# Antibody Fv design against an actinomycete Ig-like domain-containing protein

The site on this Ig-like domain-containing protein from Actinomycetes posed a problem of mixed charge. An antibody had to accommodate acidic and basic side chains on one surface, along with strands whose backbone offered hydrogen bonds. All structures and binding outcomes described here were computational predictions, and none was measured.

Target sequence: MNAEPAESVRETHVPTPRGTVPALPGEVTLRYADGSLLRTPVVWPEITEEQVSQGGTGVEVTGIAWQTSLPVTATVWVRVSDAVQITSLAEESVRTRAGTPPPLPPTVTATYNDGSKDSRIAVDWDPVDPESYAQPGTFPVTGTVAGTDRQALATVTVTE

Starting Fv: VH: EVQLVESGGGLVQPGGSLRLSCAASGFTRNSLRAHWVRQAPGKGLEWVAYIPLSTGVGYYADSVKGRFTISADTSKNTAYLQMNSLRAEDTAVYYCARTGPSENVPYFYLHYWGQGTLVTVSS VL: DIQMTQSPSSLSASVGDRVTITCRASQSIDDDLAWYQQKPGKAPKLLIYSADNLQSGVPSRFSGSRSGTDFTLTISSLQPEDFATYYCQQNFDSLWTFGQGTKVEIK

Here is the predicted structure of the unmutated complex.
Amino acid sequence: MNAEPAESVRETHVPTPRGTVPALPGEVTLRYADGSLLRTPVVWPEITEEQVSQGGTGVEVTGIAWQTSLPVTATVWVRVSDAVQITSLAEESVRTRAGTPPPLPPTVTATYNDGSKDSRIAVDWDPVDPESYAQPGTFPVTGTVAGTDRQALATVTVTE
Amino acid sequence: EVQLVESGGGLVQPGGSLRLSCAASGFTRNSLRAHWVRQAPGKGLEWVAYIPLSTGVGYYADSVKGRFTISADTSKNTAYLQMNSLRAEDTAVYYCARTGPSENVPYFYLHYWGQGTLVTVSS
Amino acid sequence: DIQMTQSPSSLSASVGDRVTITCRASQSIDDDLAWYQQKPGKAPKLLIYSADNLQSGVPSRFSGSRSGTDFTLTISSLQPEDFATYYCQQNFDSLWTFGQGTKVEIK
């Protein structure tokens, strides 16, 4: 438990096609003054189909997260056109010590078919079994990203 | 045509208060956030605060936290910066800026800027 | 706070020169960096977002790149209208910071 309060919360983007209510991430990442990170559960208000019915519009929502009184924000970005598609997600490399949960990033960088990038794409990582990081080694973690069938991938390296 | 117009700047004594306004027009879709950025004479840009228009919960730079309050009135398309306990180092041109509903992939970057309004805090 | 350190603080160059400006973040900020141009008496203008993406309407002579925590703005062939001060800015989290700026003078 950190003795000082969190300094900031990582903002996230959740892209969605027009008319599609996206899933929002179940956790957010807190950053502390010493540079340490903590993933913590968050609860979001409901987003309605009407709120995402117009393209080229952002819907900002404020969530309630454990272990902070800081505002927690996600932005649902409703794409103007179905022609704008995610073509790749940057792979993540994560390191941890045996017995320590890997510090999975709350966002990944997406590249779109027009070459543009968004580094704030929210990712919902699959649960990590503690046995996976109990001993030194390497294992993958996949995650779900709204607005694409592509999965995010993190390669976790566990060291002594 | 998107326009942001700041007003409310002027001369004020240390310890005084001032309220800046930023009137927005020409947005065809909701703008997500309003920002204030200041620039002391002969100096660089310093981010001051932003407010998401949908939530109304402001975020502040440490240099102004507890003294400044950002707010917005969406019915008037206007953002405000209430500045209390002003100090000489708050002397600057204050710009309002908006992140916008981009035709591109959405990013939280300052696409639209006003002309600035000067605040002088003179001891 | 995440500190953004720009270099150089100023430079002079001739039309046609290749100009580079660097910005270093005090910690990892992923690609969450923008470059702004400010001409005297004017508000800043967004040039580059997400470290290397050119904003619509910005000439292709401008480009951005990242290596770790080092970010570079390059003007491949300086034009008279590029006389300005350039700022990097990080938006990695809810506490935004600008670099101190680099003044580019046309000689």

Numbering runs sequentially along each chain, and binder residues are marked VH or VL. Initially, VH Arg33 paired with target Glu11 and Glu60, while VL aspartates met target Arg10, Arg31 and Lys117. Each variant was built on the incumbent, the best design so far, and compared with it.

Variant 1. VH Leu32Asn with VH Ser54Asp left the ranking about level. The leucine had rested against target Gly58 and Glu60, whereas the asparagine found no steady partner. The aspartate gave up the serine's hydrogen bond to the target Glu60 backbone. New contacts elsewhere, including a bond from VH Tyr107 to the target Gly58 backbone, may have compensated. The starting design remained the incumbent.

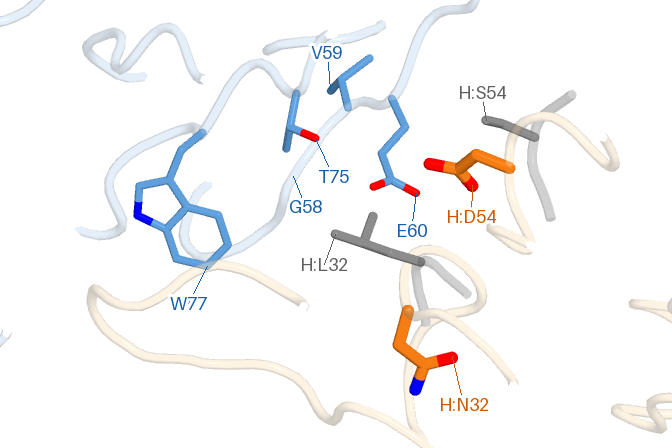
VH Leu32Asn and Ser54Asp near target Gly58, Val59 and Glu60, with old side chains gray, new ones orange and target residues blue. Each close-up shows one of several predicted models, with close polar atoms joined by dashes; only those that persist from model to model count as bonds in the text.

Variant 2. VH Tyr107Trp with VL Asp32Pro ranked lower and was dropped. The tyrosine had only grazed target His13, but the aspartate had formed a salt bridge with target Arg10 and a hydrogen bond with target Ser119. Proline's side chain can make neither, which offered a plausible explanation. However, the variant could not be placed reliably, and the tryptophan may also have contributed.

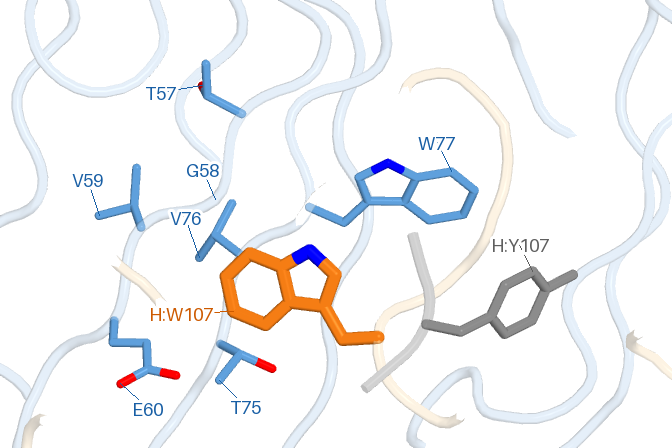
VH Tyr107Trp near target Gly58, Glu60, Thr75 and Trp77.

Variant 3. VH Arg33Gly with VL Asp32Gly produced a large predicted loss. The glycines removed side chains that had bridged to target Glu11 and Glu60 on the VH side and target Arg10 on the VL side, and no dependable binding geometry emerged. Lost charge pairing was a likely cause, perhaps compounded by looser loops. Neither replacement was kept.

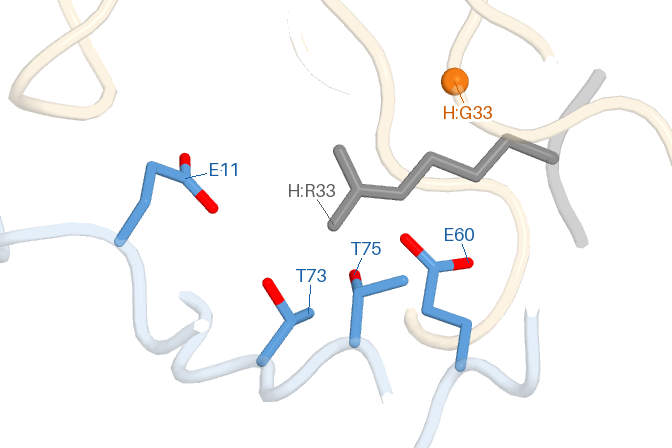
VH Arg33Gly with target Glu11, Glu60, Thr73 and Thr75.

Variant 4. With VH Ser54Gln alone, the modelled interface improved. Serine in this CDR-H2 position had bonded to the backbone of target Glu60. Glutamine bonded to the backbones of both target Gly58 and Glu60 and lay against target Val59 and Glu60. Its longer, neutral side chain appeared to suit the strand, reaching further without adding charge beside a glutamate. This variant became the incumbent.

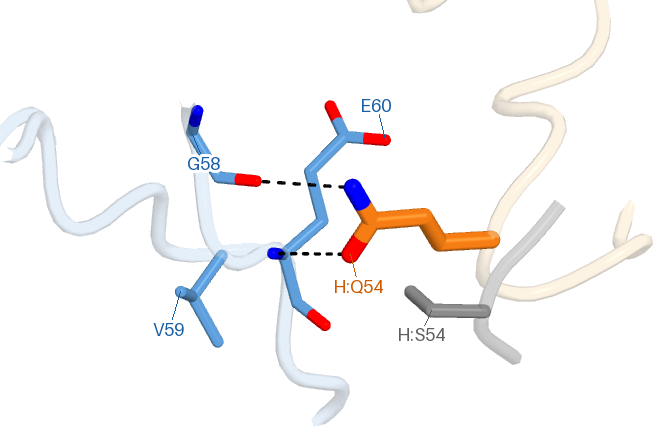
VH Ser54Gln beside target Gly58, Val59 and Glu60.

Variant 5. VH Gln54Lys with VL Leu95Pro was predicted to destabilize the complex substantially. Lysine still touched target Glu60 but lacked the backbone bonds, while proline gave up the leucine's packing against target Glu7 and only brushed target Arg31. The Fv shifted, and VH Tyr59 lost its hold on target Pro71. Either the missing bonds or a proline-constrained CDR-L3 could have been responsible. The incumbent stood.

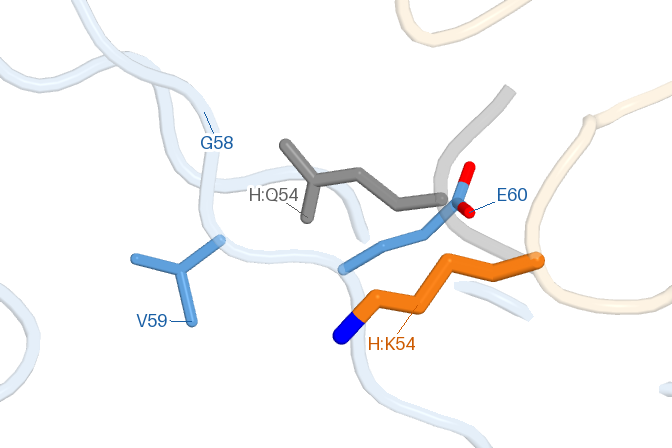
VH Gln54Lys beside target Gly58, Val59 and Glu60.

Variant 6. VH Leu32Met with VH Tyr107Asp made no appreciable difference to the ranking. Methionine reproduced the leucine's contacts with target Gly58 and Glu60. The tyrosine had lain against target His13, Thr75 and Trp77 in the incumbent, and aspartate made no lasting contact, although VH Pro106 now reached target Thr75. The aromatic packing therefore seemed dispensable in this pairing, which was not carried forward.

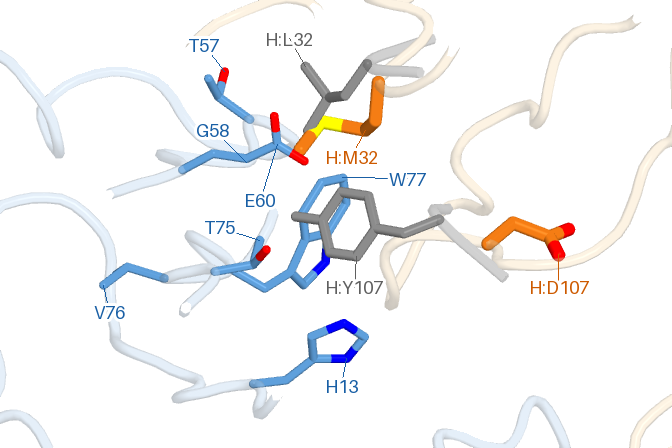
VH Leu32Met and Tyr107Asp with target His13, Gly58, Glu60, Thr75 and Trp77.

Variant 7. VH Val105Arg with VL Leu95Pro ranked far lower and was discarded. The valine had nestled against target Tyr112, Ser116, Lys117 and Asp118, and the leucine against target Glu7. The new complex was too uncertain for contacts to be read. Suspicion fell on the proline, shared with variant 5, though it had not been tested alone.

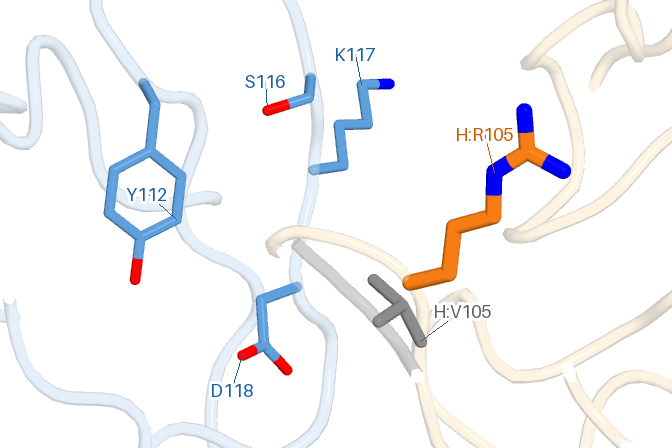
VH Val105Arg with target Tyr112, Ser116, Lys117 and Asp118.

Variant 8. VH Gln54Arg with VH Asn104Ile roughly tied with the incumbent, which was retained. Arginine lost the glutamine's backbone bonds and only skimmed target Gly58. Isoleucine kept neither the asparagine's packing against target Tyr112 nor its hydrogen bond to target Asp114. The contacts did not explain the tie, which cautioned against treating those bonds as essential.

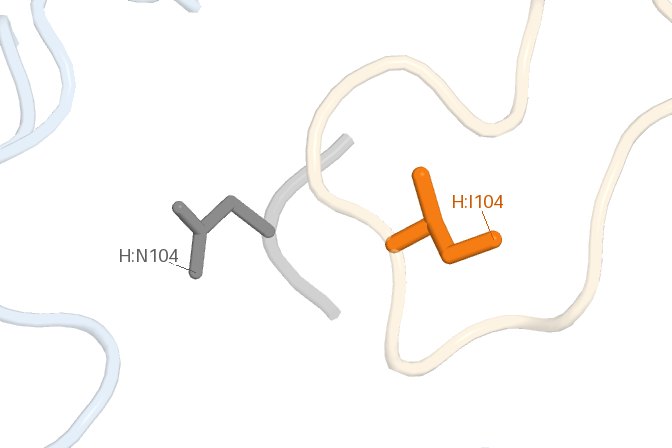
VH Asn104Ile, with the old binder laid onto the new pose and no target residue close enough to be drawn.

Variant 9. On introducing VH Val105Glu and VL Ser94Leu, the modelled interface deteriorated sharply. The glutamate put a negative charge where valine had touched target Asp118, so repulsion was possible. The serine had shared a backbone-to-backbone hydrogen bond with target Val9, which a bulkier residue might have disturbed indirectly. Without a trustworthy pose, both ideas remained conjecture, and the pair was set aside.

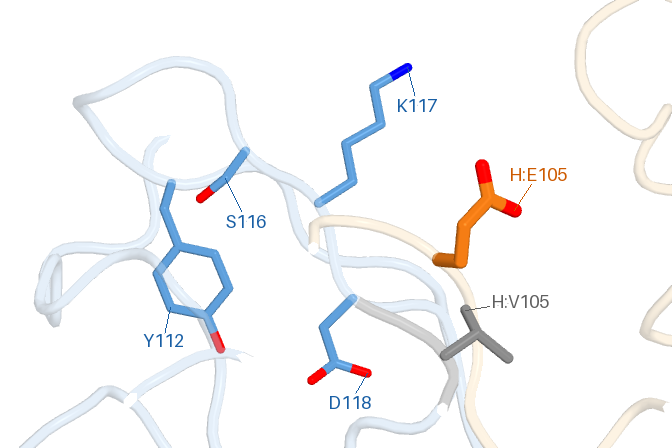
VH Val105Glu with target Tyr112, Ser116, Lys117 and Asp118.

Variant 10. VL Phe92Tyr with VL Asp93Glu gave a predicted gain. Tyrosine preserved the packing and backbone hydrogen bond to target Arg10, and its backbone also bonded to target Arg120. Glutamate kept the hydrogen bond to target Ser8 and the salt bridge to target Arg31. Some contacts disappeared, including the bond from VL Ser94 to target Val9. These conservative replacements may have reseated CDR-L3 against the arginines, but neither could be credited alone. Both entered the incumbent.

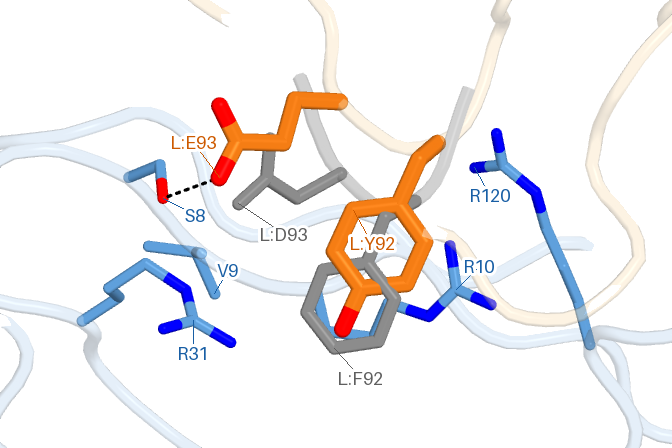
VL Phe92Tyr and Asp93Glu with target Ser8, Arg10, Arg31 and Arg120.

Variant 11. VH Glu103Val with VH Phe108Ala brought a steep predicted loss, leaving the incumbent in place. The glutamate had sat near the like-charged target Asp114, while the phenylalanine had packed against target Glu11, His13 and Arg120. No reliable arrangement was found for the variant. Losing the ring plausibly outweighed any relief of repulsion, although the effects were not separated.

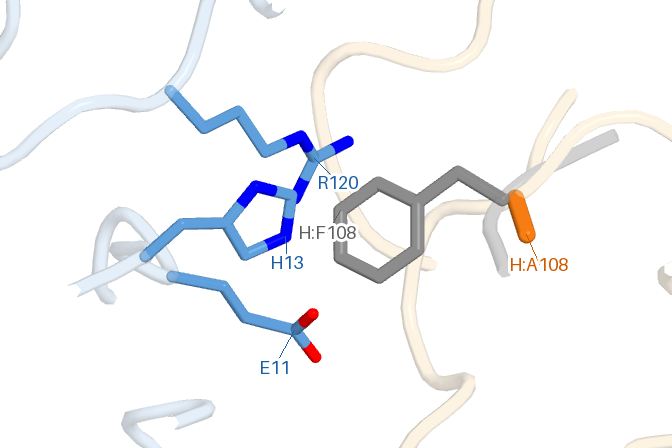
VH Phe108Ala laid onto the earlier design's pose, with target Glu11, His13 and Arg120.

Variant 12. The single replacement VH Asn104Gln ranked lower and was not kept. Asparagine had touched target Tyr112 and hydrogen-bonded to target Asp114 and Ser116, whereas glutamine made only glancing contact with the latter two. The longer amide may have fitted poorly. Lost bonds were an incomplete explanation, since variant 8 had shed similar contacts without a net penalty.

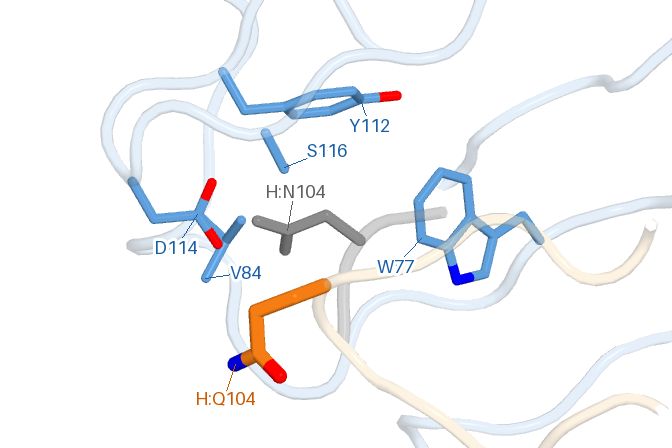
VH Asn104Gln near target Tyr112, Asp114 and Ser116.

Variant 13. VH Pro52Arg with VH Val105Arg was predicted to stabilize the complex. Proline had scarcely reached target Glu60, but VH Arg52 formed salt bridges with target Glu11 and Glu60 and a hydrogen bond with target Thr73. Meanwhile, VH Tyr50 lost its bond to target Glu11. VH Arg105 exchanged the valine's packing against target Asp118 for a faint contact with target Trp77. Added charge pairing at VH position 52 seemed the likelier cause, though it was not isolated. Both arginines were carried forward.

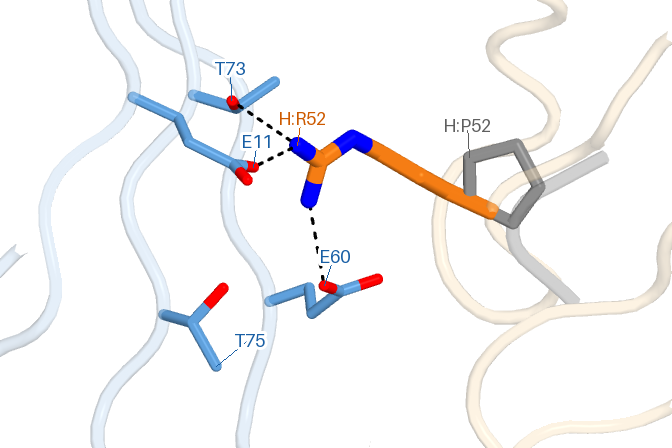
VH Pro52Arg with target Glu11, Glu60, Thr73 and Thr75.

Variant 14. After VH Asn104Phe, the ranking was essentially unchanged. In this incumbent the asparagine simply rested against target Val84. Phenylalanine kept that contact, added packing against target Asp114 and bonded through its backbone to target Trp77. The ring evidently found room, but the extra contacts brought no predicted benefit, and asparagine stayed.

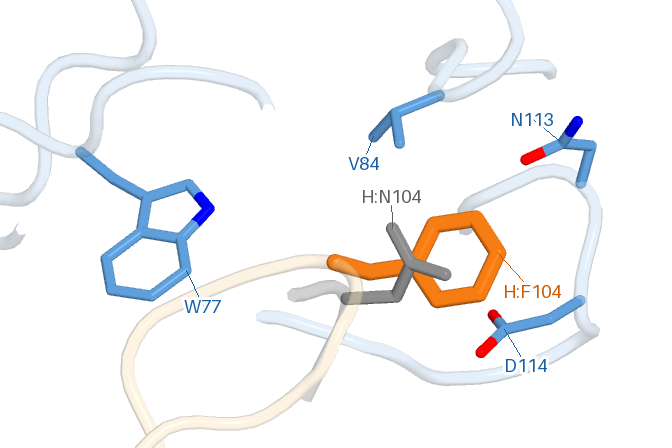
VH Asn104Phe near target Trp77, Val84 and Asp114.

The best design overall was variant 13, carrying VH Pro52Arg, Ser54Gln and Val105Arg with VL Phe92Tyr and Asp93Glu. It ranked far higher than the start, and its interface was predicted with moderate confidence.

Final Fv: VH: EVQLVESGGGLVQPGGSLRLSCAASGFTRNSLRAHWVRQAPGKGLEWVAYIRLQTGVGYYADSVKGRFTISADTSKNTAYLQMNSLRAEDTAVYYCARTGPSENRPYFYLHYWGQGTLVTVSS VL: DIQMTQSPSSLSASVGDRVTITCRASQSIDDDLAWYQQKPGKAPKLLIYSADNLQSGVPSRFSGSRSGTDFTLTISSLQPEDFATYYCQQNYESLWTFGQGTKVEIK

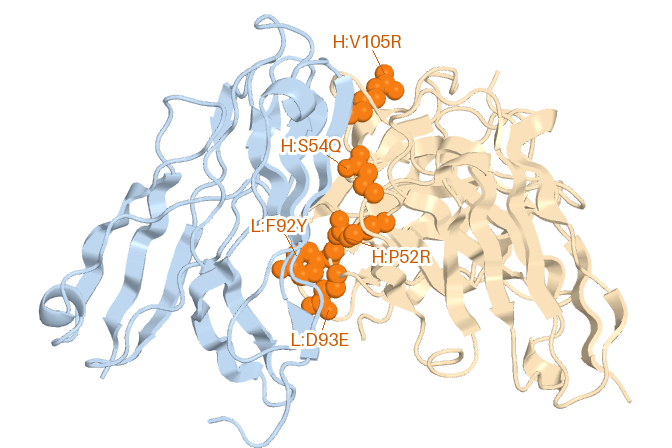
The whole final complex, with the target pale blue, the binder pale orange and side chains that differ from the start as orange spheres.

Taken together, the predictions favored matching each charged patch separately. Target Glu11 and Glu60 were best served by arginines at VH 33 and 52. The basic patches took carboxylates: VL Asp30 and Asp32 at target Arg10, VL Asp32 also at target Arg120, VL Asp31 and Asp52 at target Lys117, and VL Glu93 at target Arg31. Several of these pairings were seen in the models but never varied. Around them, the predictions favored glutamine at VH 54 for the backbone of target Gly58 and Glu60, and aromatic rings at VH 108 and VL 92 against target His13 and Arg10, respectively.

The changes to avoid, mostly on evidence from paired replacements, were stripping the side chains of VH Arg33, VH Phe108 or VL Asp32, placing proline at VL 32 or 95, and combining VH Glu105 with VL Leu94. At VH 104, glutamine was disfavored on its own, and larger hydrophobic side chains offered no predicted advantage over asparagine.